The starting design is a 116-residue nanobody that has no well-defined seat on its target, a PDK1-type PH domain-containing protein from Chloropicon primus. All structures and outcomes here are computed rather than measured, with each shift in binding reflecting how a structure prediction model rates that variant's interface.

Target sequence: MAHSAGSEYLKGVLEDGEAVVRFGEVTKRKAGIATGAFTCQKRLLVLTSKPRLLYFCVDSKVFKGELDEVVTCYKKTETKFVVKTTKKERIFETGEDTGDQSADAWCTQIRFDFAGTEHYGSRY

Starting design: EVQLVESGGGLVQAGGSLRLFCAASGFTISNYILAWLRQAPGKRREWVALINDKGKAYYADSVKDRFTISRDNAKNTVSLQMNSLKPEDTAIYFCARDDGSVRVLWGQGTQVTVSS

Structure prediction before any mutation:
């Protein structure tokens, strides 16, 4: 089945020849805000062929940013994985029983894709 | 010495089936996440399937319902049953161990070629 409806919000964000490898909804915890324990926000997380990790607001489809300079990814719990960059760590939460969108699947895919890039995986 | 060795690759016609095996030596697989990845000529390596240390399996969308990953802790092996093969499945298939660190242990790979 074609997923063409999911590509409209990617216009102007993807580079020429850049393809989507994986996408799914995650909940992002906002690190470093101690007074707002409920600063979790839903995101559409997109892994591309470059590779890049991009995230969008789920409801508005607005591009929110890219996770630059990924160093590693590790599973924190069955429903949480951490992406560590050179500047900070970000915690993403999946739902329960999310199949191929699980924390295991996300974390393993990210590790393999970033470790295998031709731009040097000296971080491995 | 710690290593992974893939086998079972070969030439098969479209619509056919093939079973790959990955034998681990120098360590016991039971506490590790094991995965299959593949790399077609001129393309980036892509994730195909994984089986976690609790035995739960996950698949890339492109192979879901056609491929099955399984582990045999008694034989210290992991396998990939590939059914309904397509020419786009042509690639070198690698077995990998993910131990939660930045380092991933790779096998040498086994060639799978699917003719139309």
């Amino acid at each position: 089945m074609a997923h063409s409806a999911g590509s409209e919000y990617l216009k102007g964000v993807l580079e020429d020849g850049e393809a989507v490898v994986r996408f799914g909804e995650v909940t992002k915890r906002k690190a470093g805000i101690a007074t707002g324990a409920f600063t979790c926000q839903k995101r559409l997380l997109v892994l591309t062929s470059k590779p890049r990790l991009l995230y969008f607001c789920v409801d508005s489809k607005v591009f929110k940013g890219e996770l630059d300079e990924v160093v590693t990814c590790y599973k924190k719990t069955e429903t949480k994985f951490v992406v560590k960059t050179t500047k900070k760590e970000r915690i993403f939460e999946t739902g329960e029983d999310t199949g191929d969108q699980s924390a295991d699947a996300w974390c393993t895919q990210i590790r393999f894709d970033f470790a295998g890039t031709e731009h040097y995986g000296s971080r491995y | 010495e710690v290593q992974l060795v893939e086998s079972g690759g070969g030439l098969v016609q479209a619509g056919g089936s093939l079973r790959l095996f990955c034998a681990a030596s120098g360590f016991t697989i039971s506490n590790y996440i094991l995965a299959w990845l593949r790399q077609a000529p001129g393309k980036r390596r892509e994730w195909v399937a994984l089986i976690n240390d609790k035995g739960k399996a996950y698949y890339a969308d492109s192979v879901k319902d056609r491929f099955t990953i399984s582990r045999d802790n008694a034989k210290n092996t992991v396998s990939l049953q590939m059914n309904s093969l397509k020419p786009e499945d042509t690639a070198i298939y690698f077995c990998a161990r993910d131990d939660g660190s930045v380092r991933v242990l790779w096998g040498q790979g086994t060639q799978v070629t699917v003719s139309s």

Residues are numbered sequentially along each chain, not by an antibody scheme. Each variant is made from the working design, the best one so far, and compared with it.

The first variant carries V102R in CDR3 and ranks lower than the start. A small hydrophobic side chain becomes long and positively charged, but neither version docks reliably, so no contacts are available to explain the drop.

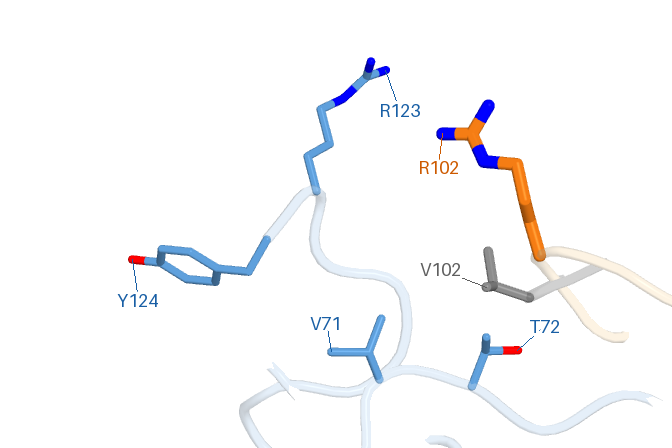
V102R near target V71, T72, R123 and Y124, with the old side chain in gray, the new one in orange and target residues in blue. Each close-up shows one of several predicted models, with close polar atoms joined by dashes; only those that persist from model to model count as bonds in the text.

Combining N52F in CDR2 with V102Y and R103N in CDR3 has a negative predicted effect. The nanobody's placement remains uncertain, and the loss cannot be assigned to any one change. The starting sequence stays as the working design.

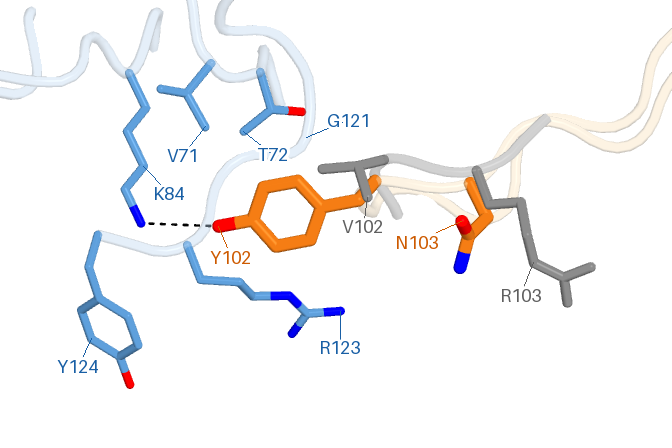
V102Y and R103N, shown with target V71, T72, K84 and G121.

With S101R, R103N and V104I, all in CDR3, the modelled interface improves, and the nanobody takes up a definite position. The backbone of binder R101 hydrogen bonds to target T72, in a strand, and Y120, in a loop. Binder I104 rests against R111 and F112 on a target helix, while binder N103 makes no lasting contact. The larger isoleucine may cover that helix better than valine, but its contribution is not isolated. All three changes are carried forward.

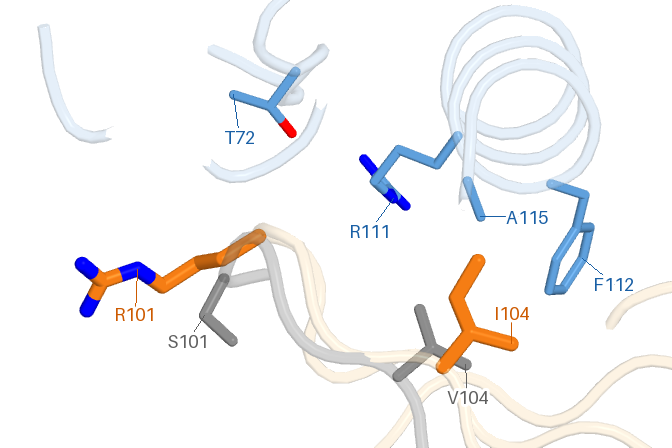
S101R and V104I beside target T72, R111, F112 and A115.

V102Y, now made alone, comes out ahead in the prediction. Valine lay against target T72, Y120 and G121. Tyrosine keeps the packing with T72 and G121 and the backbone hydrogen bond to Y120, and adds a hydrogen bond to target K84. A ring tipped with a hydroxyl seems to suit a surface with a lysine at its edge. Elsewhere, binder R101 gains contact with target Y74, while binder W47 loses target R22 and Q109, and binder L50 loses target D104. V102Y joins the working design, which shows that a change from a losing combination can deserve another test.

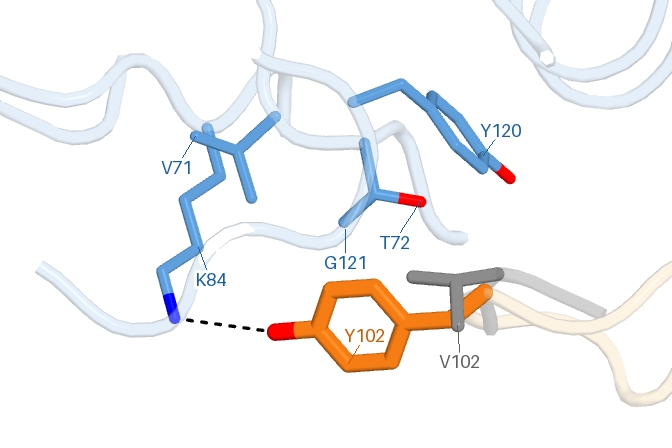
V102Y among target V71, T72, K84, Y120 and G121.

L50K and Y58E in CDR2, together with the reversion R101S, make predicted binding much weaker, and the defined pose is lost. Binder L50 had touched target T108, and binder Y58 had covered target G99, S102, D104 and A105. Placing charges on that surface could be costly, particularly a glutamate near target D104. Serine could still make the backbone bonds of binder R101 but would offer less to target Y74. Any of the three may be responsible, and none is kept.

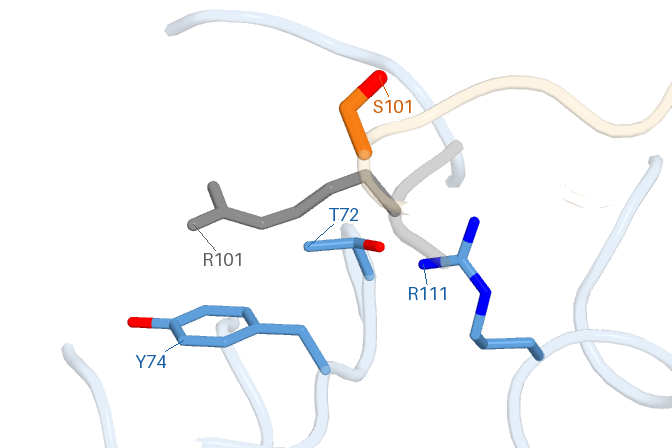
The R101S change, with target T72, Y74 and R111.

N52F by itself ranks lower and is set aside. The asparagine hydrogen bonded to target D104, whereas phenylalanine can only lean against it, and binder Y58 loses its own contact with that aspartate. In this setting, the ring apparently gains too little packing to make up for the lost polar bond.

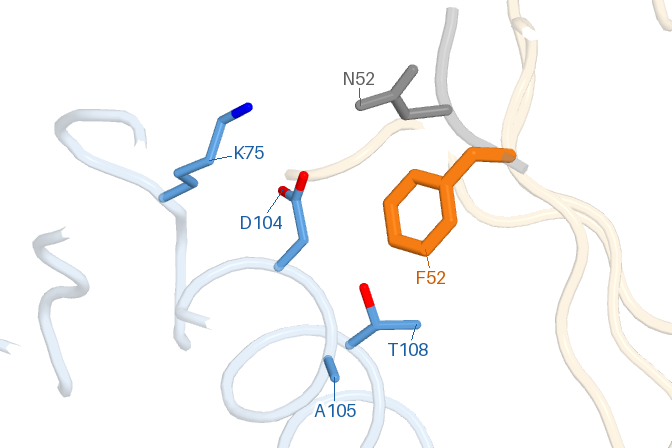
N52F next to target K75, D104, A105 and T108.

L50P leaves the ranking about level. Proline sits against target T108 as leucine did, which suggests that a compact nonpolar side chain is enough here and that the backbone tolerates the restriction. The working design keeps its leucine.

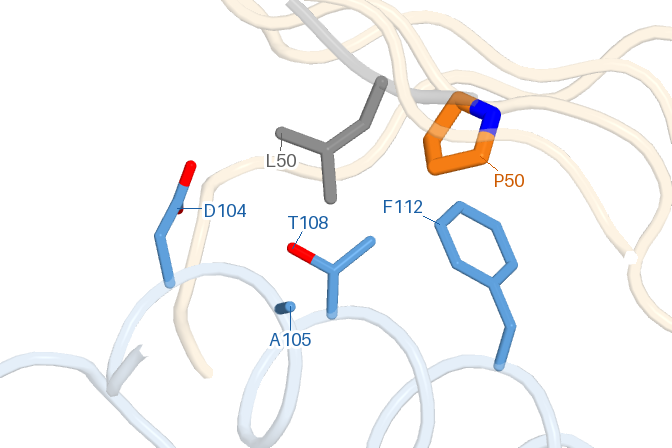
L50P facing target D104, A105, T108 and F112.

The modelled interface deteriorates sharply with Y102L, and the nanobody can no longer be placed with confidence. Leucine cannot form tyrosine's hydrogen bond to target K84, and its branched shape may fit less well over target T72 and G121. Valine supported a pose without that bond, however, so its absence is only a partial explanation. Tyrosine stays.

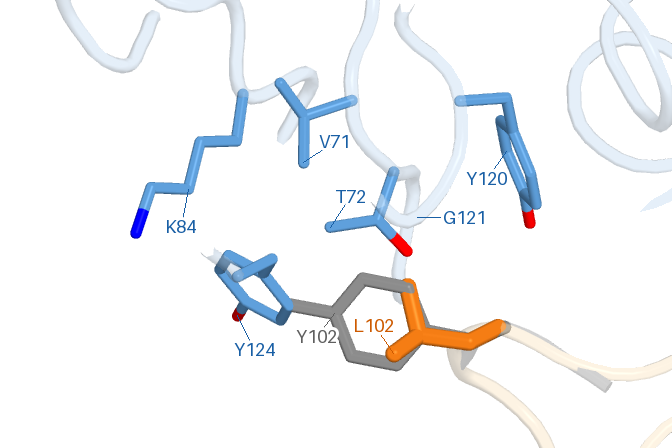
Y102L, shown with target T72, K84, Y120 and G121.

D98E, in CDR3, has a large negative predicted effect. Binder D98 formed a salt bridge with target R111 and fitted against both R111 and F112, whereas the glutamate variant has no settled pose. Since the charge is unchanged, the likely problem is reach: an extra methylene may push the carboxylate out of position. The aspartate is retained.

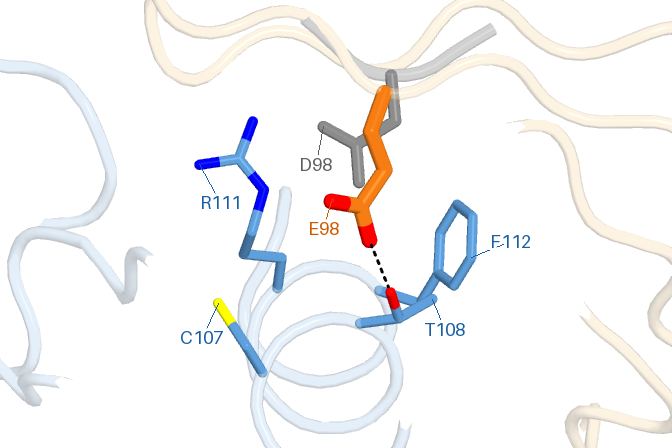
D98E beside target C107, T108, R111 and F112.

R101P comes out far behind in the prediction and is dropped. Binder R101 used its backbone to bond with target T72 and Y120, and it also lay against target Y74. Proline lacks a backbone NH and limits the shapes a loop can adopt, either of which could explain why reliable docking disappears.

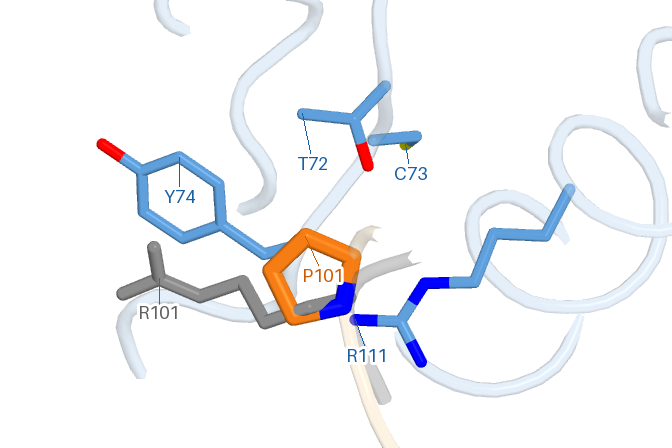
R101P alongside target T72, C73, Y74 and R111.

L34M in CDR1, combined with L50P and N52F, makes predicted binding much stronger. Binder P50 keeps the contact with target T108, and binder F52 exchanges asparagine's hydrogen bond to target D104 for packing across both D104 and T108. Unchanged residues join in: binder I33 now meets target T108, and binder W47 hydrogen bonds to that threonine and touches target F112. Binder M34, like the leucine before it, has no consistent contact with the target.

Separately, L50P was neutral and N52F ranked lower, so the effect depends on context. Proline may leave room for the neighbouring rings to settle onto the helix, or methionine may adjust the loops from within. L34M is not tested alone, so the credit belongs to the set, and all three enter the working design.

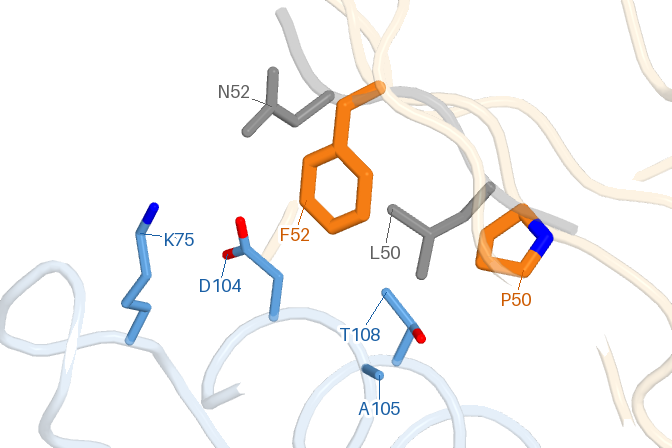
N52F and L50P, with target K75, D104, A105 and T108.

Against this new working design, D98T ranks far lower and is not kept. Threonine removes the charge that paired with target R111 and puts a branched side chain where aspartate fitted against R111 and F112. Both differences may contribute to the loss of a dependable pose.

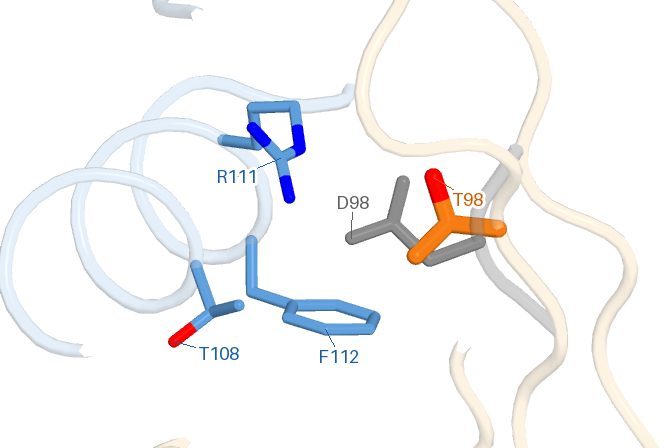
D98T laid onto the earlier design's pose, near target T108, R111 and F112.

Predicted binding is weaker with D98S, although the complex holds its pose. Serine still touches target F112 and replaces the salt bridge to target R111 with a hydrogen bond. Binder I33 loses its packing and W47 its hydrogen bond at target T108, and binder R44 loses its bond to the backbone of target S49. New contacts from binder R44 to target P51 and binder I104 to target Y120 do not appear to compensate. Taken together, the changes at this position suggest that both size and charge matter: serine fits but is neutral, glutamate is charged but long, and threonine is neutral and branched. Aspartate remains.

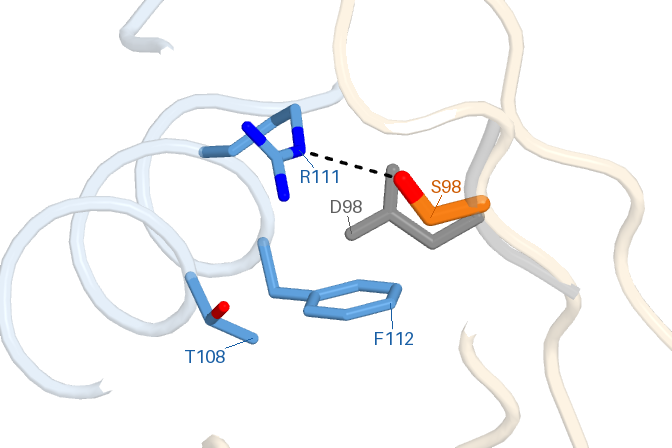
D98S, shown with target T108, R111 and F112.

When D98S is combined with G100S and Y102A, the modelled interface deteriorates greatly, leaving no clear docking position. Besides giving up the salt bridge, this variant removes the tyrosine that covered target V71, T72 and G121 and bonded to K84. Binder G100 only grazed target C73, Y74 and R111, though its flexibility may matter to the loop. D98S alone kept a pose, so the added changes probably deepen the loss, in unknown shares. None is carried forward.

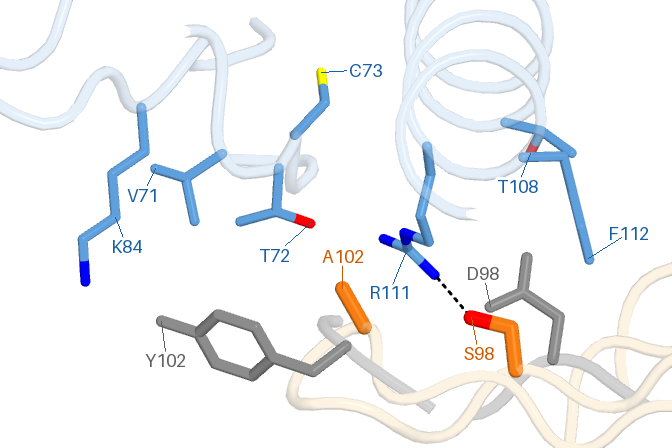
Y102A and D98S, with target V71, T72, K84, R111 and F112.

I104F falls far behind in the prediction. Phenylalanine keeps isoleucine's contacts with target R111 and F112 and even reaches A115. However, target T108 loses its packing with binder I33 and F52 and its hydrogen bond with binder W47. The bulkier ring may shift the nanobody along the helix, gaining a local contact at the expense of the wider fit. Isoleucine is kept.

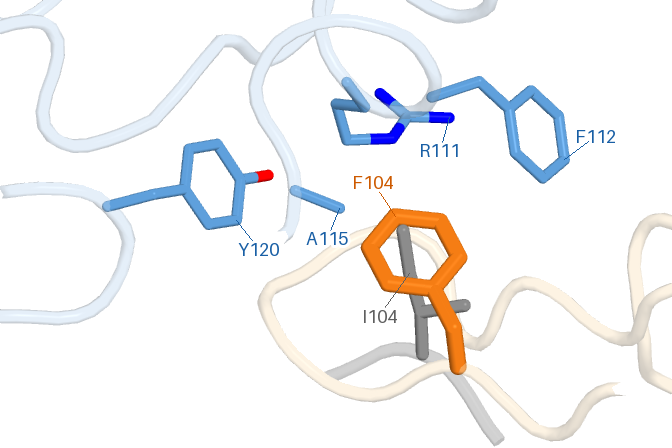
I104F near target R111, F112, A115 and Y120.

Y58L leaves predicted binding essentially unchanged. Leucine covers target G99, D104 and A105 as tyrosine did. The hydrogen bond to target S102 disappears, while a salt bridge forms between binder K56 and target D104. Either these offset each other or packing is what chiefly matters here. The change is not adopted.

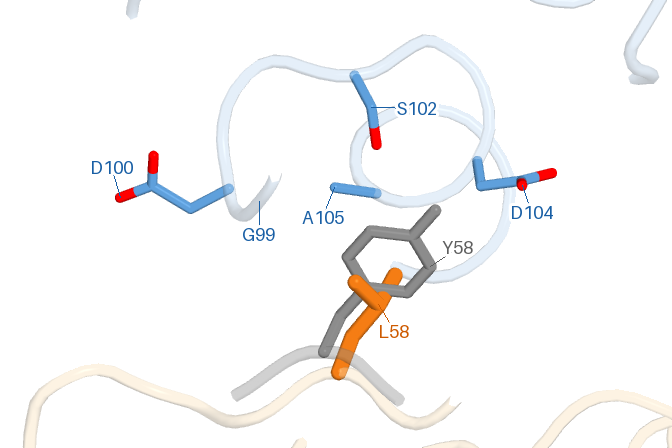
Y58L among target G99, D100, S102, D104 and A105.

The best design overall carries L34M, L50P, N52F, S101R, V102Y, R103N and V104I. It ranks far higher than the start, and its interface is predicted with confidence.

Final design: EVQLVESGGGLVQAGGSLRLFCAASGFTISNYIMAWLRQAPGKRREWVAPIFDKGKAYYADSVKDRFTISRDNAKNTVSLQMNSLKPEDTAIYFCARDDGRYNILWGQGTQVTVSS

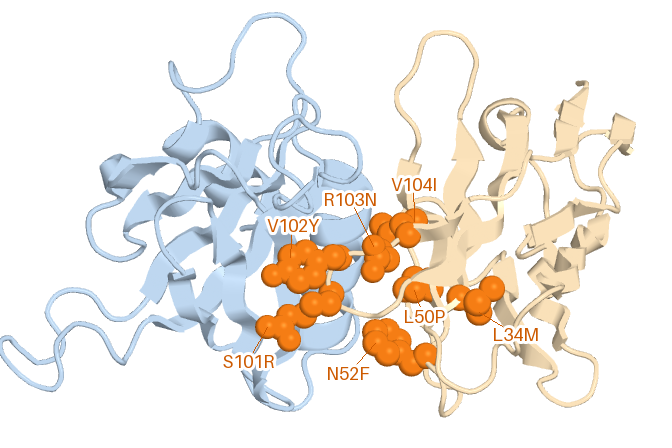
The whole final complex, with the target in pale blue, the binder in pale orange and side chains that differ from the start as orange spheres.

The predictions favor a binder that covers the target helix from D104 to D113 with mostly nonpolar side chains. Target F112 is surrounded by binder A35, L37, W47, A96, D98, I104 and W106, so the framework shares this interface with the loops. Target T108 meets binder I33, W47, P50 and F52, with the proline and phenylalanine favored as a set with M34. Binder position 58 accepts either tyrosine or leucine. Polar contacts complete the site, though they are not tested directly: binder R44 bonds to the backbone of target S49 and D113, and binder K64 and the backbone of Y59 engage target D100.

In the binder's CDR3, the predictions favor a short acidic side chain at 98 to pair with target R111, a backbone at 101 free to bond with target T72 and Y120, a tyrosine at 102 that reaches target K84, and a medium-sized aliphatic side chain at 104. They disfavor lengthening or neutralizing D98, proline at 101, leucine at 102 and phenylalanine at 104. Charges at binder positions 50 and 58 are also suspect, though that evidence comes only from a combined variant.